# Recognizing a charged helical surface on tubulin-specific chaperone A

A surface rich in lysine, arginine and glutamate is already well served by water. An antibody that covers it must compensate for the hydration it removes, while finding nonpolar footholds among the charges. The helices of tubulin-specific chaperone A posed this problem for an antibody Fv.

Target sequence: MADPRVKELKIKTGVVKRLVKERESYEKEAEQHATKVEKMKAEGGDEYVIRKAVEVLQETRQMVPDCTRRLQQAVDDLSRLTESSEKDLAETEEFQTARTQLTTAQAALKA

Starting Fv: VH: QVQLVQSGAEVKKPGASVKVSCKAFGYTFTDYDIHWVRQAPGQGLEWVGWIMPDFGAANYAQKFQGRVTMTRDTSISTAYMELSRLRSDDTAVYYCARAGYFSFVMAIWGQGTMVTVSS VL: DIQMTQSPSSVSASVGDRVTIACRASESISFYLNWYQQRPGKAPQLLIYAARKLQSGVPSRFSGSGSGTDFTLTINSLQPEDFATYYCQQYQNYPYTFGGGTKLEIK

Here is the predicted structure of the unmutated complex.
């Protein structure tokens, strides 16, 4: 009947796709906040306000490494599934989609 | 204008099945996941499961595995939750909720569907 | 599954009070925690995501803090519309479990 690995491929591929998007969101937020802090410094803003903005930036920056770990773990998990499934499932749409998503996610991790 | 509209209240007998619909408006349906959450009268929120509309794949809390099926019809931007072999403790309000684009966050909720299971 | 424990289960407070609600995860969930408000007879509404980030349109009297396993929601000047039940929810990994809720009542 249906191979349970087909459903598993769909789920793990979907999780990787979502984690790529989530990491991008936190990266963008950190970059935007860093720009705001640099502008405050350049304009000679209040020292206390700048210090608080730097604390928020540091918190935001910590979100990216953690999201990266989650994404890497999901990528490793999906990669192992594709390796163990290749002989039997290589021609399925689900397997091919997983391989494409892995390529996208690996490129995101390298950047 | 992002909105989720659910089907109306249902009264069912033990052993029956119920299928609740959740129609999405105001966004690209396949871009965001749909979660299903239930709440028994006077009780807290309980996560039932989630469907990824782009993949058509769903995952369920262990408690519901084997009794729940989550599907979607992308042509009408609608998600469905079907719960079978109903029993009295399945009486609850069932909510659909859309996940956020940038996180696994339930940002938009439907109005809820009351399902009553009684003899 | 990651278990979420909320305390207290209920709290009575007056308009203007500062209220703090706690949520603890059975294992580290980093910052992957949401807070929801549910008014009687209504669907839940997202207040805070990523432990401390306010959802658009949420008043600044709401704040979140914590990371790892211990989190708090704080309401700094309680308003009449804040009497509701509050739920935490982790999103580190599925199943995306909720805390048991904290009912905030008018004293």
């Amino acid at each position: 009947m249906a191979d349970p690995r087909v459903k598993e491929l769909k789920i793990k591929t979907g999780v990787v796709k979502r984690l790529v998007k989530e990491r991008e969101s936190y990266e963008k937020e950190a970059e935007q906040h860093a720009t705001k802090v640099e502008k405050m410094k350049a304009e000679g803003g209040d020292e206390y306000v700048i210090r608080k903005a730097v604390e928020v930036l540091q918190e935001t920056r910590q979100m990216v490494p953690d999201c990266t770990r989650r994404l890497q773990q999901a990528v490793d998990d999906l990669s192992r599934l594709t390796e163990s499934s290749e002989k039997d499932l290589a021609e399925t749409e689900e397997f091919q989609t997983a391989r494409t998503q892995l390529t996208t996610a690996q490129a995101a991790l390298k950047a | 204008q992002v909105q989720l509209v659910q089907s109306g209240a249902e009264v069912k007998k033990p052993g029956a099945s119920v299928k609740v619909s959740c129609k999405a408006f105001g966004y690209t349906f396949t871009d965001y996941d749909i979660h299903w959450v239930r709440q028994a009268p006077g009780q807290g929120l309980e996560w039932v499961g989630w469907i990824m509309p782009d993949f058509g794949a769903a995952n369920y809390a262990q408690k519901f595995q084997g009794r729940v099926t989550m599907t979607r019809d992308t042509s009408i931007s609608t998600a469905y939750m079907e719960l079978s072999r109903l029993r009295s403790d399945d009486t609850a309000v069932y909510y659909c909720a859309r996940a956020g684009y940038f996180s696994f966050v339930m940002a938009i909720w439907g109005q809820g569907t009351m399902v009553t299971v009684s003899s | 599954d990651i278990q979420m424990t909320q305390s207290p289960s209920s709290v009575s407070a007056s308009v203007g009070d500062r209220v703090t609600i706690a949520c603890r995860a059975s294992e580290s969930i980093s910052f992957y925690l949401n807070w929801y408000q549910q008014r009687p007879g209504k669907a839940p509404q997202l207040l805070i995501y990523a432990a401390r980030k306010l959802q658009s349109g949420v008043p600044s009297r709401f704040s979140g803090s914590g990371s790892g396993t211990d989190f708090t929601l704080t309401i700094n000047s309680l308003q009449p519309e804040d009497f509701a039940t509050y739920y935490c929810q982790q999103y580190q990994n599925y199943p995306y479990t909720f805390g048991g809720g904290t009912k905030l009542e008018i004293k």

All structures and binding changes were computed, and none was confirmed by measurement. Numbering is sequential along each chain; binder residues carry VH or VL, and unprefixed residues belong to the target. Each mutant was compared with the parent sequence, meaning the best design up to that point.

## The VH loops along the basic helix

In the VH Phe102Trp + VH Phe104His mutant, the predicted interaction with the target was preserved. The tryptophan kept its predecessor's contact with Ser25 and also reached Lys21 and Glu22. The histidine exchanged packing against Arg18 and Leu19 for a hydrogen bond to Glu22. Gains and losses may have cancelled, and the parent sequence was retained, as it was after every tie or loss.

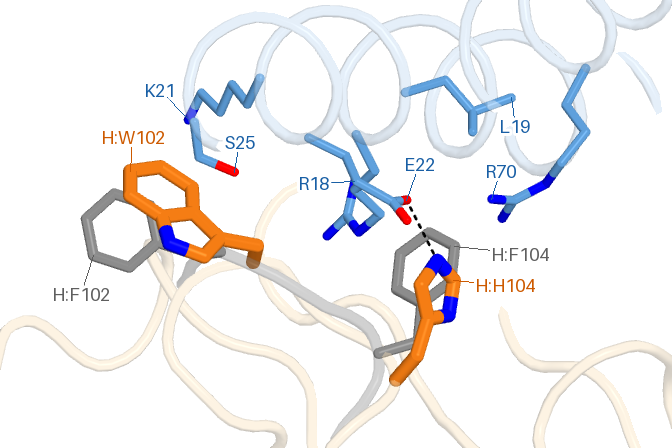
VH Phe102Trp + VH Phe104His, with old side chains in gray, new ones in orange and target residues, including Arg18, Glu22 and Ser25, in blue. Throughout, dashed lines are the polar contacts of just the one model drawn; some don't hold up in repeat predictions, and the text doesn't count them.

Per the model, VH Phe55Gln + VH Tyr101Glu probably left recognition intact. The phenylalanine had rested on Thr13, Gly14 and Lys17, whereas the glutamine lay against Lys10 and hydrogen-bonded to its backbone. The glutamate lost the tyrosine's contact with Lys21 and, despite their opposite charges, formed no lasting pair with it.

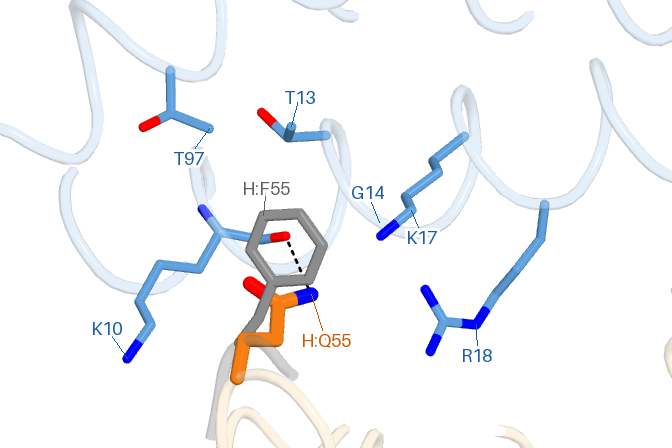
VH Phe55Gln beside Lys10, Thr13, Gly14 and Lys17.

With VH Asp54Trp, the Fv was expected to bind far less strongly. This CDR-H2 aspartate had formed salt bridges with both Lys17 and Arg18. A bulky, neutral indole cannot replace that pairing, and the mutant could not be placed reliably on the target.

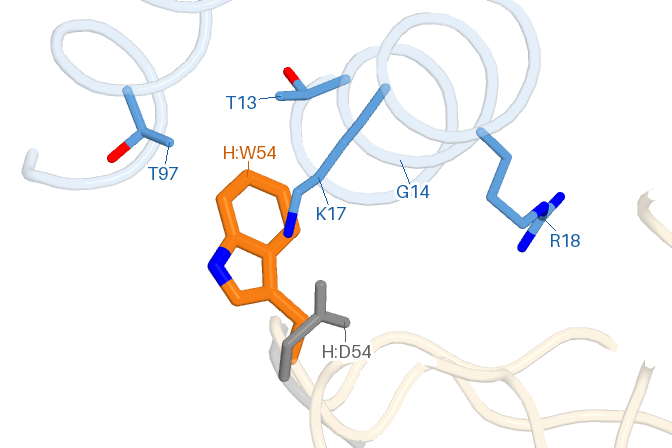
VH Asp54Trp near Gly14, Lys17 and Arg18.

In the VH Asp54Gln + VL Arg52His mutant, the modelled interaction was greatly weakened. The mutations removed both the carboxylate facing Lys17 and Arg18 and the CDR-L2 arginine salt-bridged to Glu59. No dependable binding geometry emerged, and the damage could not be apportioned between them.

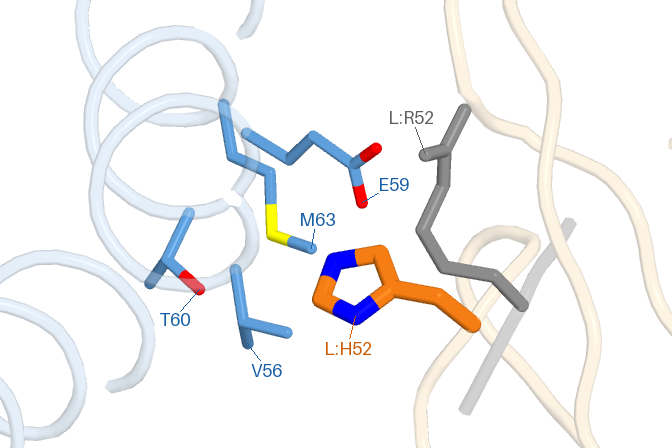
VL Arg52His near Val56, Glu59, Thr60 and Miet63's helix segment, with Met63 drawn.

The calculations indicated that VH Asp54Phe probably impaired recognition severely. The arrangement of the complex was again uncertain. A smaller ring thus failed as tryptophan had, consistent with a need for the salt bridges to Lys17 and Arg18.

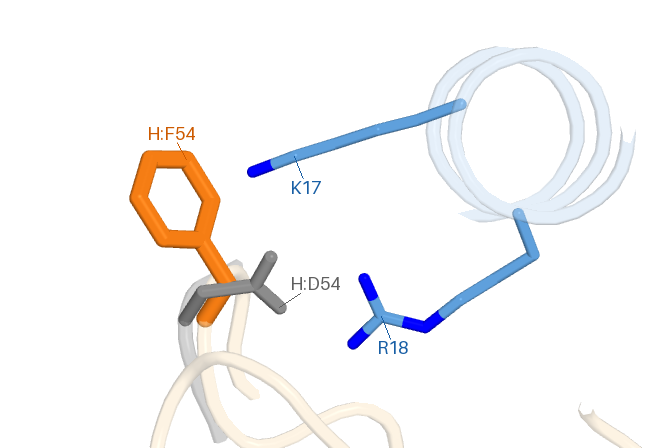
VH Asp54Phe beside Lys17 and Arg18.

An Fv carrying VH Phe104Ser + VL Tyr32Pro was predicted to bind less strongly. The serine found no stable partner where the phenylalanine had covered Arg18 and Leu19. In CDR-L1, the proline still touched Arg70, while neighboring VL Phe31 left Tyr26 and met Gln62. Lost nonpolar packing or an altered loop could have been responsible.

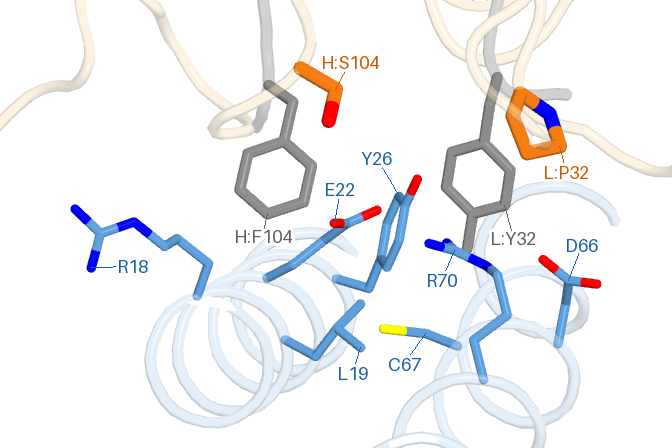
VH Phe104Ser + VL Tyr32Pro with Arg18, Leu19, Tyr26 and Arg70.

In the VH Asp54Asn + VH Ala58Val mutant, the computed interaction was much weaker. The alanine had only grazed Lys7 and Ile11, and the new complex was too uncertain to interpret. Asparagine has nearly the shape of aspartate without its charge, so the result again suggested that Lys17 and Arg18 needed an anion, although the valine may have contributed.

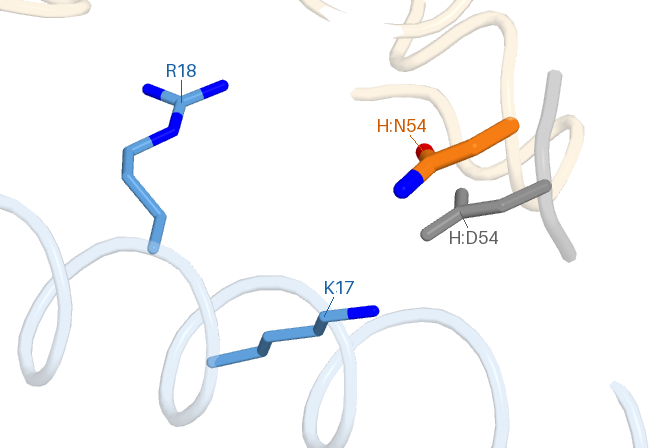
VH Asp54Asn beside Lys17 and Arg18.

## The VL contacts with Arg70 and Glu59

According to the model, VL Gln92Leu probably left recognition unchanged. This CDR-L3 position hydrogen-bonded to Arg70 through its backbone, so the bond survived the change of side chain. The leucine added packing against Arg70 without evident benefit.

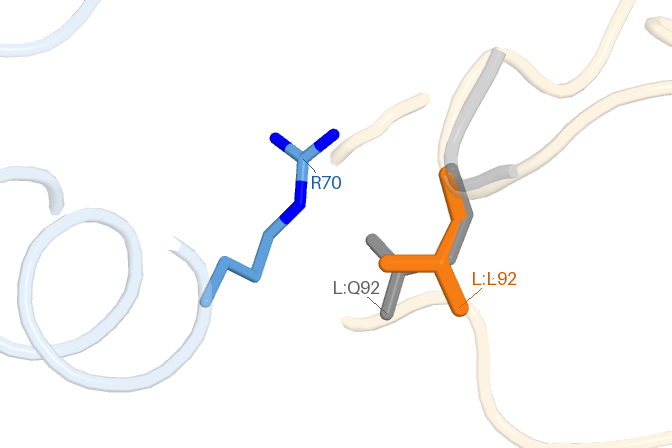
VL Gln92Leu next to Arg70.

With VL Arg52Lys + VL Tyr94Ser, the Fv was expected to bind about as strongly as before. Lysine kept the salt bridge to Glu59 but not the arginine's packing, suggesting that charge was the more useful feature. Neither tyrosine nor serine at VL 94 made a persistent contact in this background.

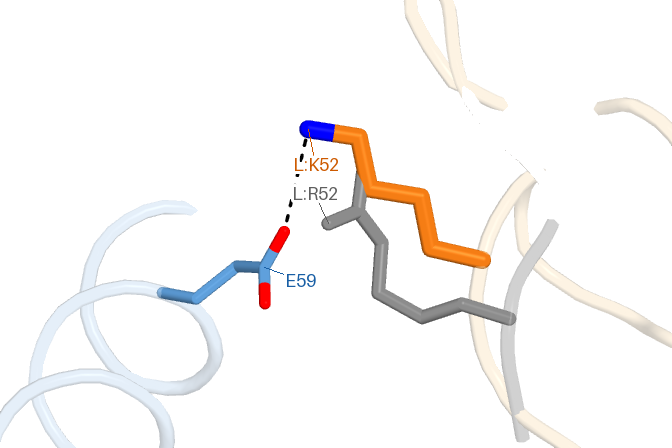
VL Arg52Lys next to Glu59.

## CDR-H3 and the surrounding loops

In the VH Ser103Pro mutant, the predicted interaction was strengthened. The serine had made no lasting contact, whereas the proline lay against Arg18, Lys21 and Glu22. Long charged side chains have hydrocarbon stems that suit a small nonpolar ring, and proline may also have stiffened CDR-H3. Elsewhere, VL Tyr94 gained contact with Ile11 and VL Arg52 lost its packing against Glu59. This mutant became the parent sequence.

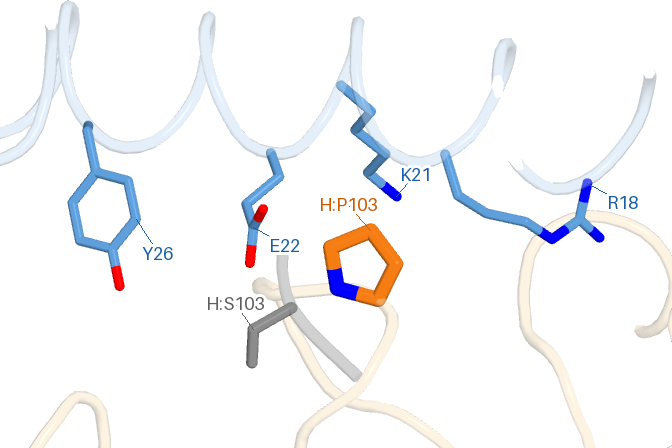
VH Ser103Pro among Arg18, Lys21, Glu22 and Tyr26.

Per the model, VH Phe55Asp + VL Lys53Leu probably enhanced recognition. The aspartate gave up the ring's contacts with Thr13, Gly14 and Lys17, and its backbone hydrogen-bonded to Lys10. The lysine had salt-bridged to Glu29, touched Met63 and hydrogen-bonded to Thr60; the leucine instead leaned on Glu59. Meanwhile VL Tyr32 gained packing against Met63 and Asp66 and a hydrogen bond to the Asp66 backbone, though some packing elsewhere was lost. Extra negative charge near the basic helix or the resettled VL contacts could explain the gain. Both mutations were carried forward, their separate effects unknown.

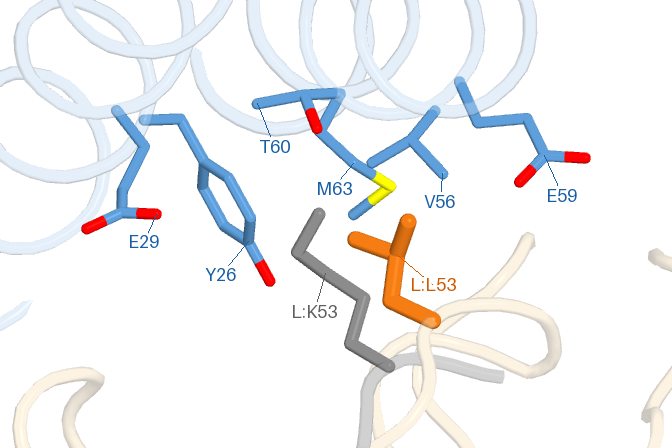
VL Lys53Leu among Glu29, Glu59, Thr60 and Met63.

When VH Met106Asn + VL Tyr94Gly was introduced, the Fv was predicted to bind far less strongly. Glycine abolished the tyrosine's packing against Ile11, while VH 106 had no regular target contact before or after. A new hydrogen bond from VH Tyr101 to the Ser25 backbone did not compensate. Serine had been tolerated at VL 94 before the Ile11 contact formed, so the cause might have been that newer contact, glycine's flexibility or lost internal support from the methionine.

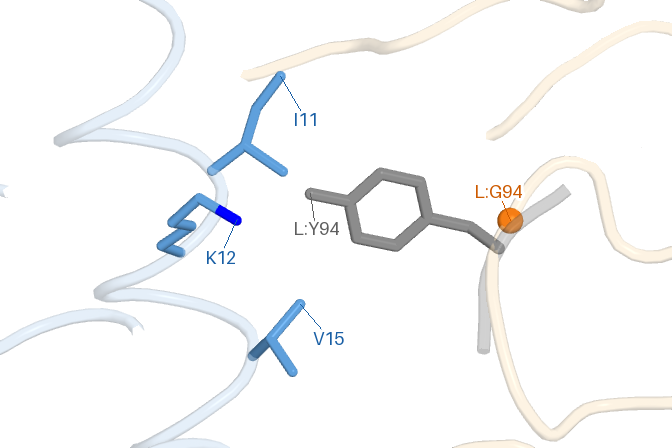
VL Tyr94Gly near Ile11, Lys12 and Val15.

In the VH Phe104Arg mutant, the modelled interaction was sharply weakened. In the parent sequence, the phenylalanine lay against Arg18, Leu19 and Arg70. The mutant gave no trustworthy structure, but a cation between two target arginines would plausibly be repelled. The earlier paired mutations, in which histidine was tolerated and serine accompanied a loss, also fitted a preference for a largely uncharged ring.

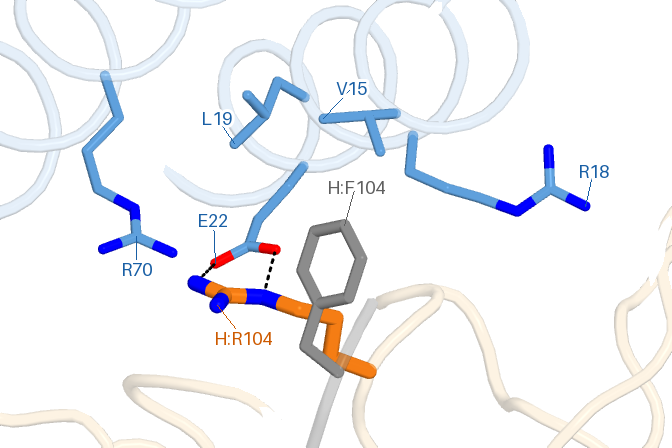
VH Phe104Arg among Arg18, Leu19, Glu22 and Arg70.

## CDR-L2 and the base of CDR-H3

The calculations indicated that VL Arg52Glu probably impaired recognition greatly. In this parent sequence, the arginine rested against Glu59 and hydrogen-bonded to Gln62. Glutamate lost both contacts and brought its negative charge close to Glu59, a likely repulsion that new packing of VL Ala50 against Tyr26 did not offset.

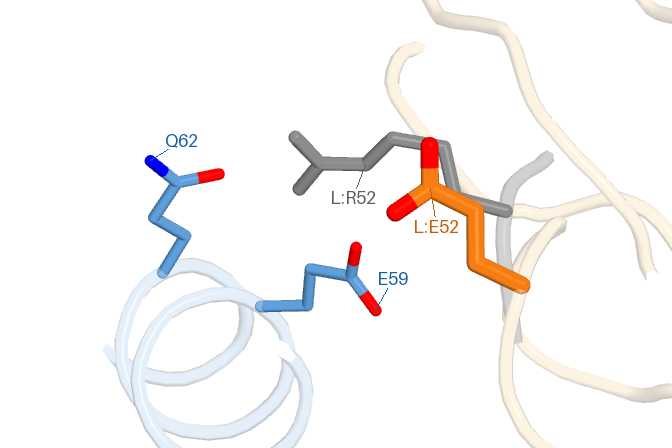
VL Arg52Glu beside Glu59 and Gln62.

With VL Arg52Lys alone, the Fv was expected to bind about as strongly as its parent. Lysine stayed against Glu59 but lost the hydrogen bond to Gln62, which therefore seemed dispensable while the positive charge remained. Arginine was retained.

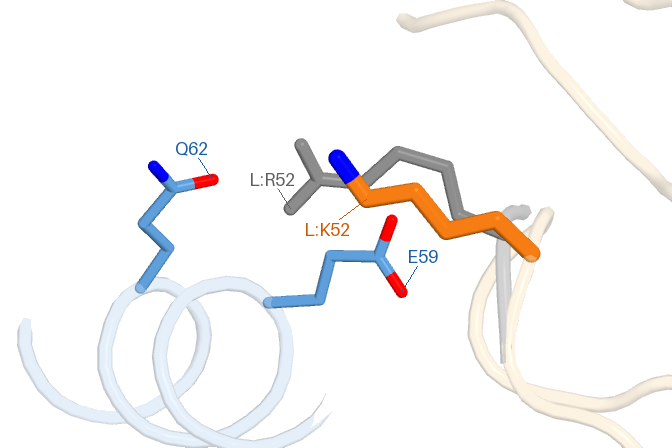
VL Arg52Lys beside Glu59 and Gln62.

In the VH Ala107Asp mutant, the computed interaction was strengthened. Neither side chain, at the base of CDR-H3, engaged the target steadily, but VH Tyr101 gained a hydrogen bond to Glu29. Direct contacts thus offered no explanation, and the aspartate may have acted by adjusting the loop. The mutation joined the parent sequence.

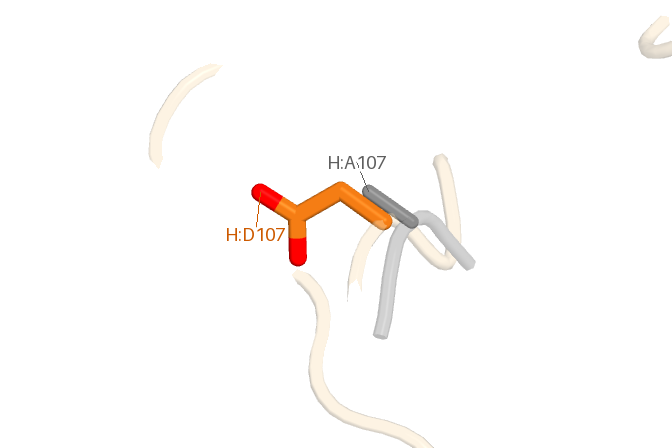
VH Ala107Asp, with no target residue near enough to be drawn.

According to the model, VL Arg52Asn probably impaired recognition. Asparagine touched Glu59 and lacked the bond to Gln62, just as the tolerated lysine had. The difference between them pointed to the missing positive charge, or perhaps the shorter reach.

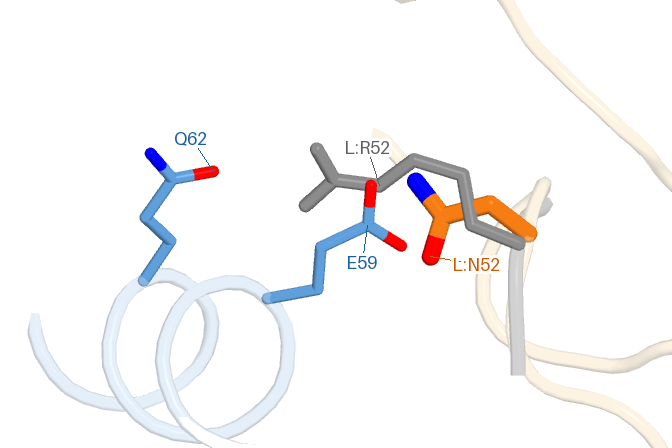
VL Arg52Asn beside Glu59 and Gln62.

An Fv carrying VL Arg52Phe was predicted to bind much less strongly. The ring still met Glu59, but the bond to Gln62 disappeared, the Fv shifted on the target, and VH Tyr101 lost both its hydrogen bond and its packing with Glu29. A rigid, uncharged group here apparently disturbed contacts beyond its own loop.

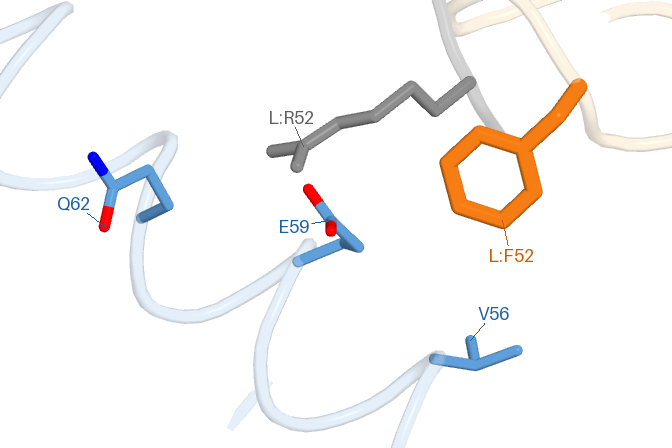
VL Arg52Phe near Val56, Glu59 and Gln62.

## The interface as a whole

The best design combined VH Phe55Asp + VH Ser103Pro + VH Ala107Asp + VL Lys53Leu. Its predicted binding was far better than that of the starting Fv, and its interface was modelled with confidence.

Final Fv: VH: QVQLVQSGAEVKKPGASVKVSCKAFGYTFTDYDIHWVRQAPGQGLEWVGWIMPDDGAANYAQKFQGRVTMTRDTSISTAYMELSRLRSDDTAVYYCARAGYFPFVMDIWGQGTMVTVSS VL: DIQMTQSPSSVSASVGDRVTIACRASESISFYLNWYQQRPGKAPQLLIYAARLLQSGVPSRFSGSGSGTDFTLTINSLQPEDFATYYCQQYQNYPYTFGGGTKLEIK

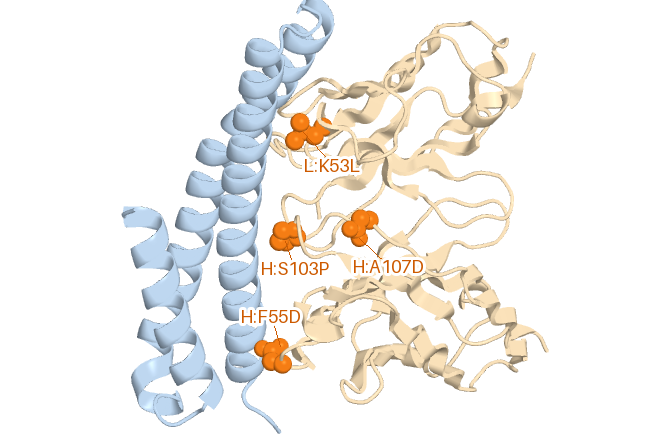
The final complex, with the target in pale blue, the binder in pale orange and side chains that differ from the start as orange spheres.

The predictions favored complementary charges at separate points on this surface. One was the aspartate at VH 54, facing Lys17 and Arg18, accompanied by the unmutated VH Asp33 at Arg18. The other was arginine or lysine at VL 52, near Glu59. In CDR-H3, they favored uncharged rings against the stems of charged target residues: proline at VH 103 and an aromatic side chain at VH 104.

The preferred model also placed VL Tyr94 over Ile11 and Val15, set VL Tyr32 against Met63, Asp66 and Arg70, and held Arg70 with the CDR-L3 backbone. Aspartate at VH 107 seemed to help indirectly, while aspartate at VH 55 and leucine at VL 53 were supported only as a pair.

The changes to avoid, by these predictions, were neutral residues at VH 54, neutral or acidic residues at VL 52, and arginine at VH 104. Replacing contacting aromatic rings with very small side chains also looked unfavorable, although that evidence came only from double mutants.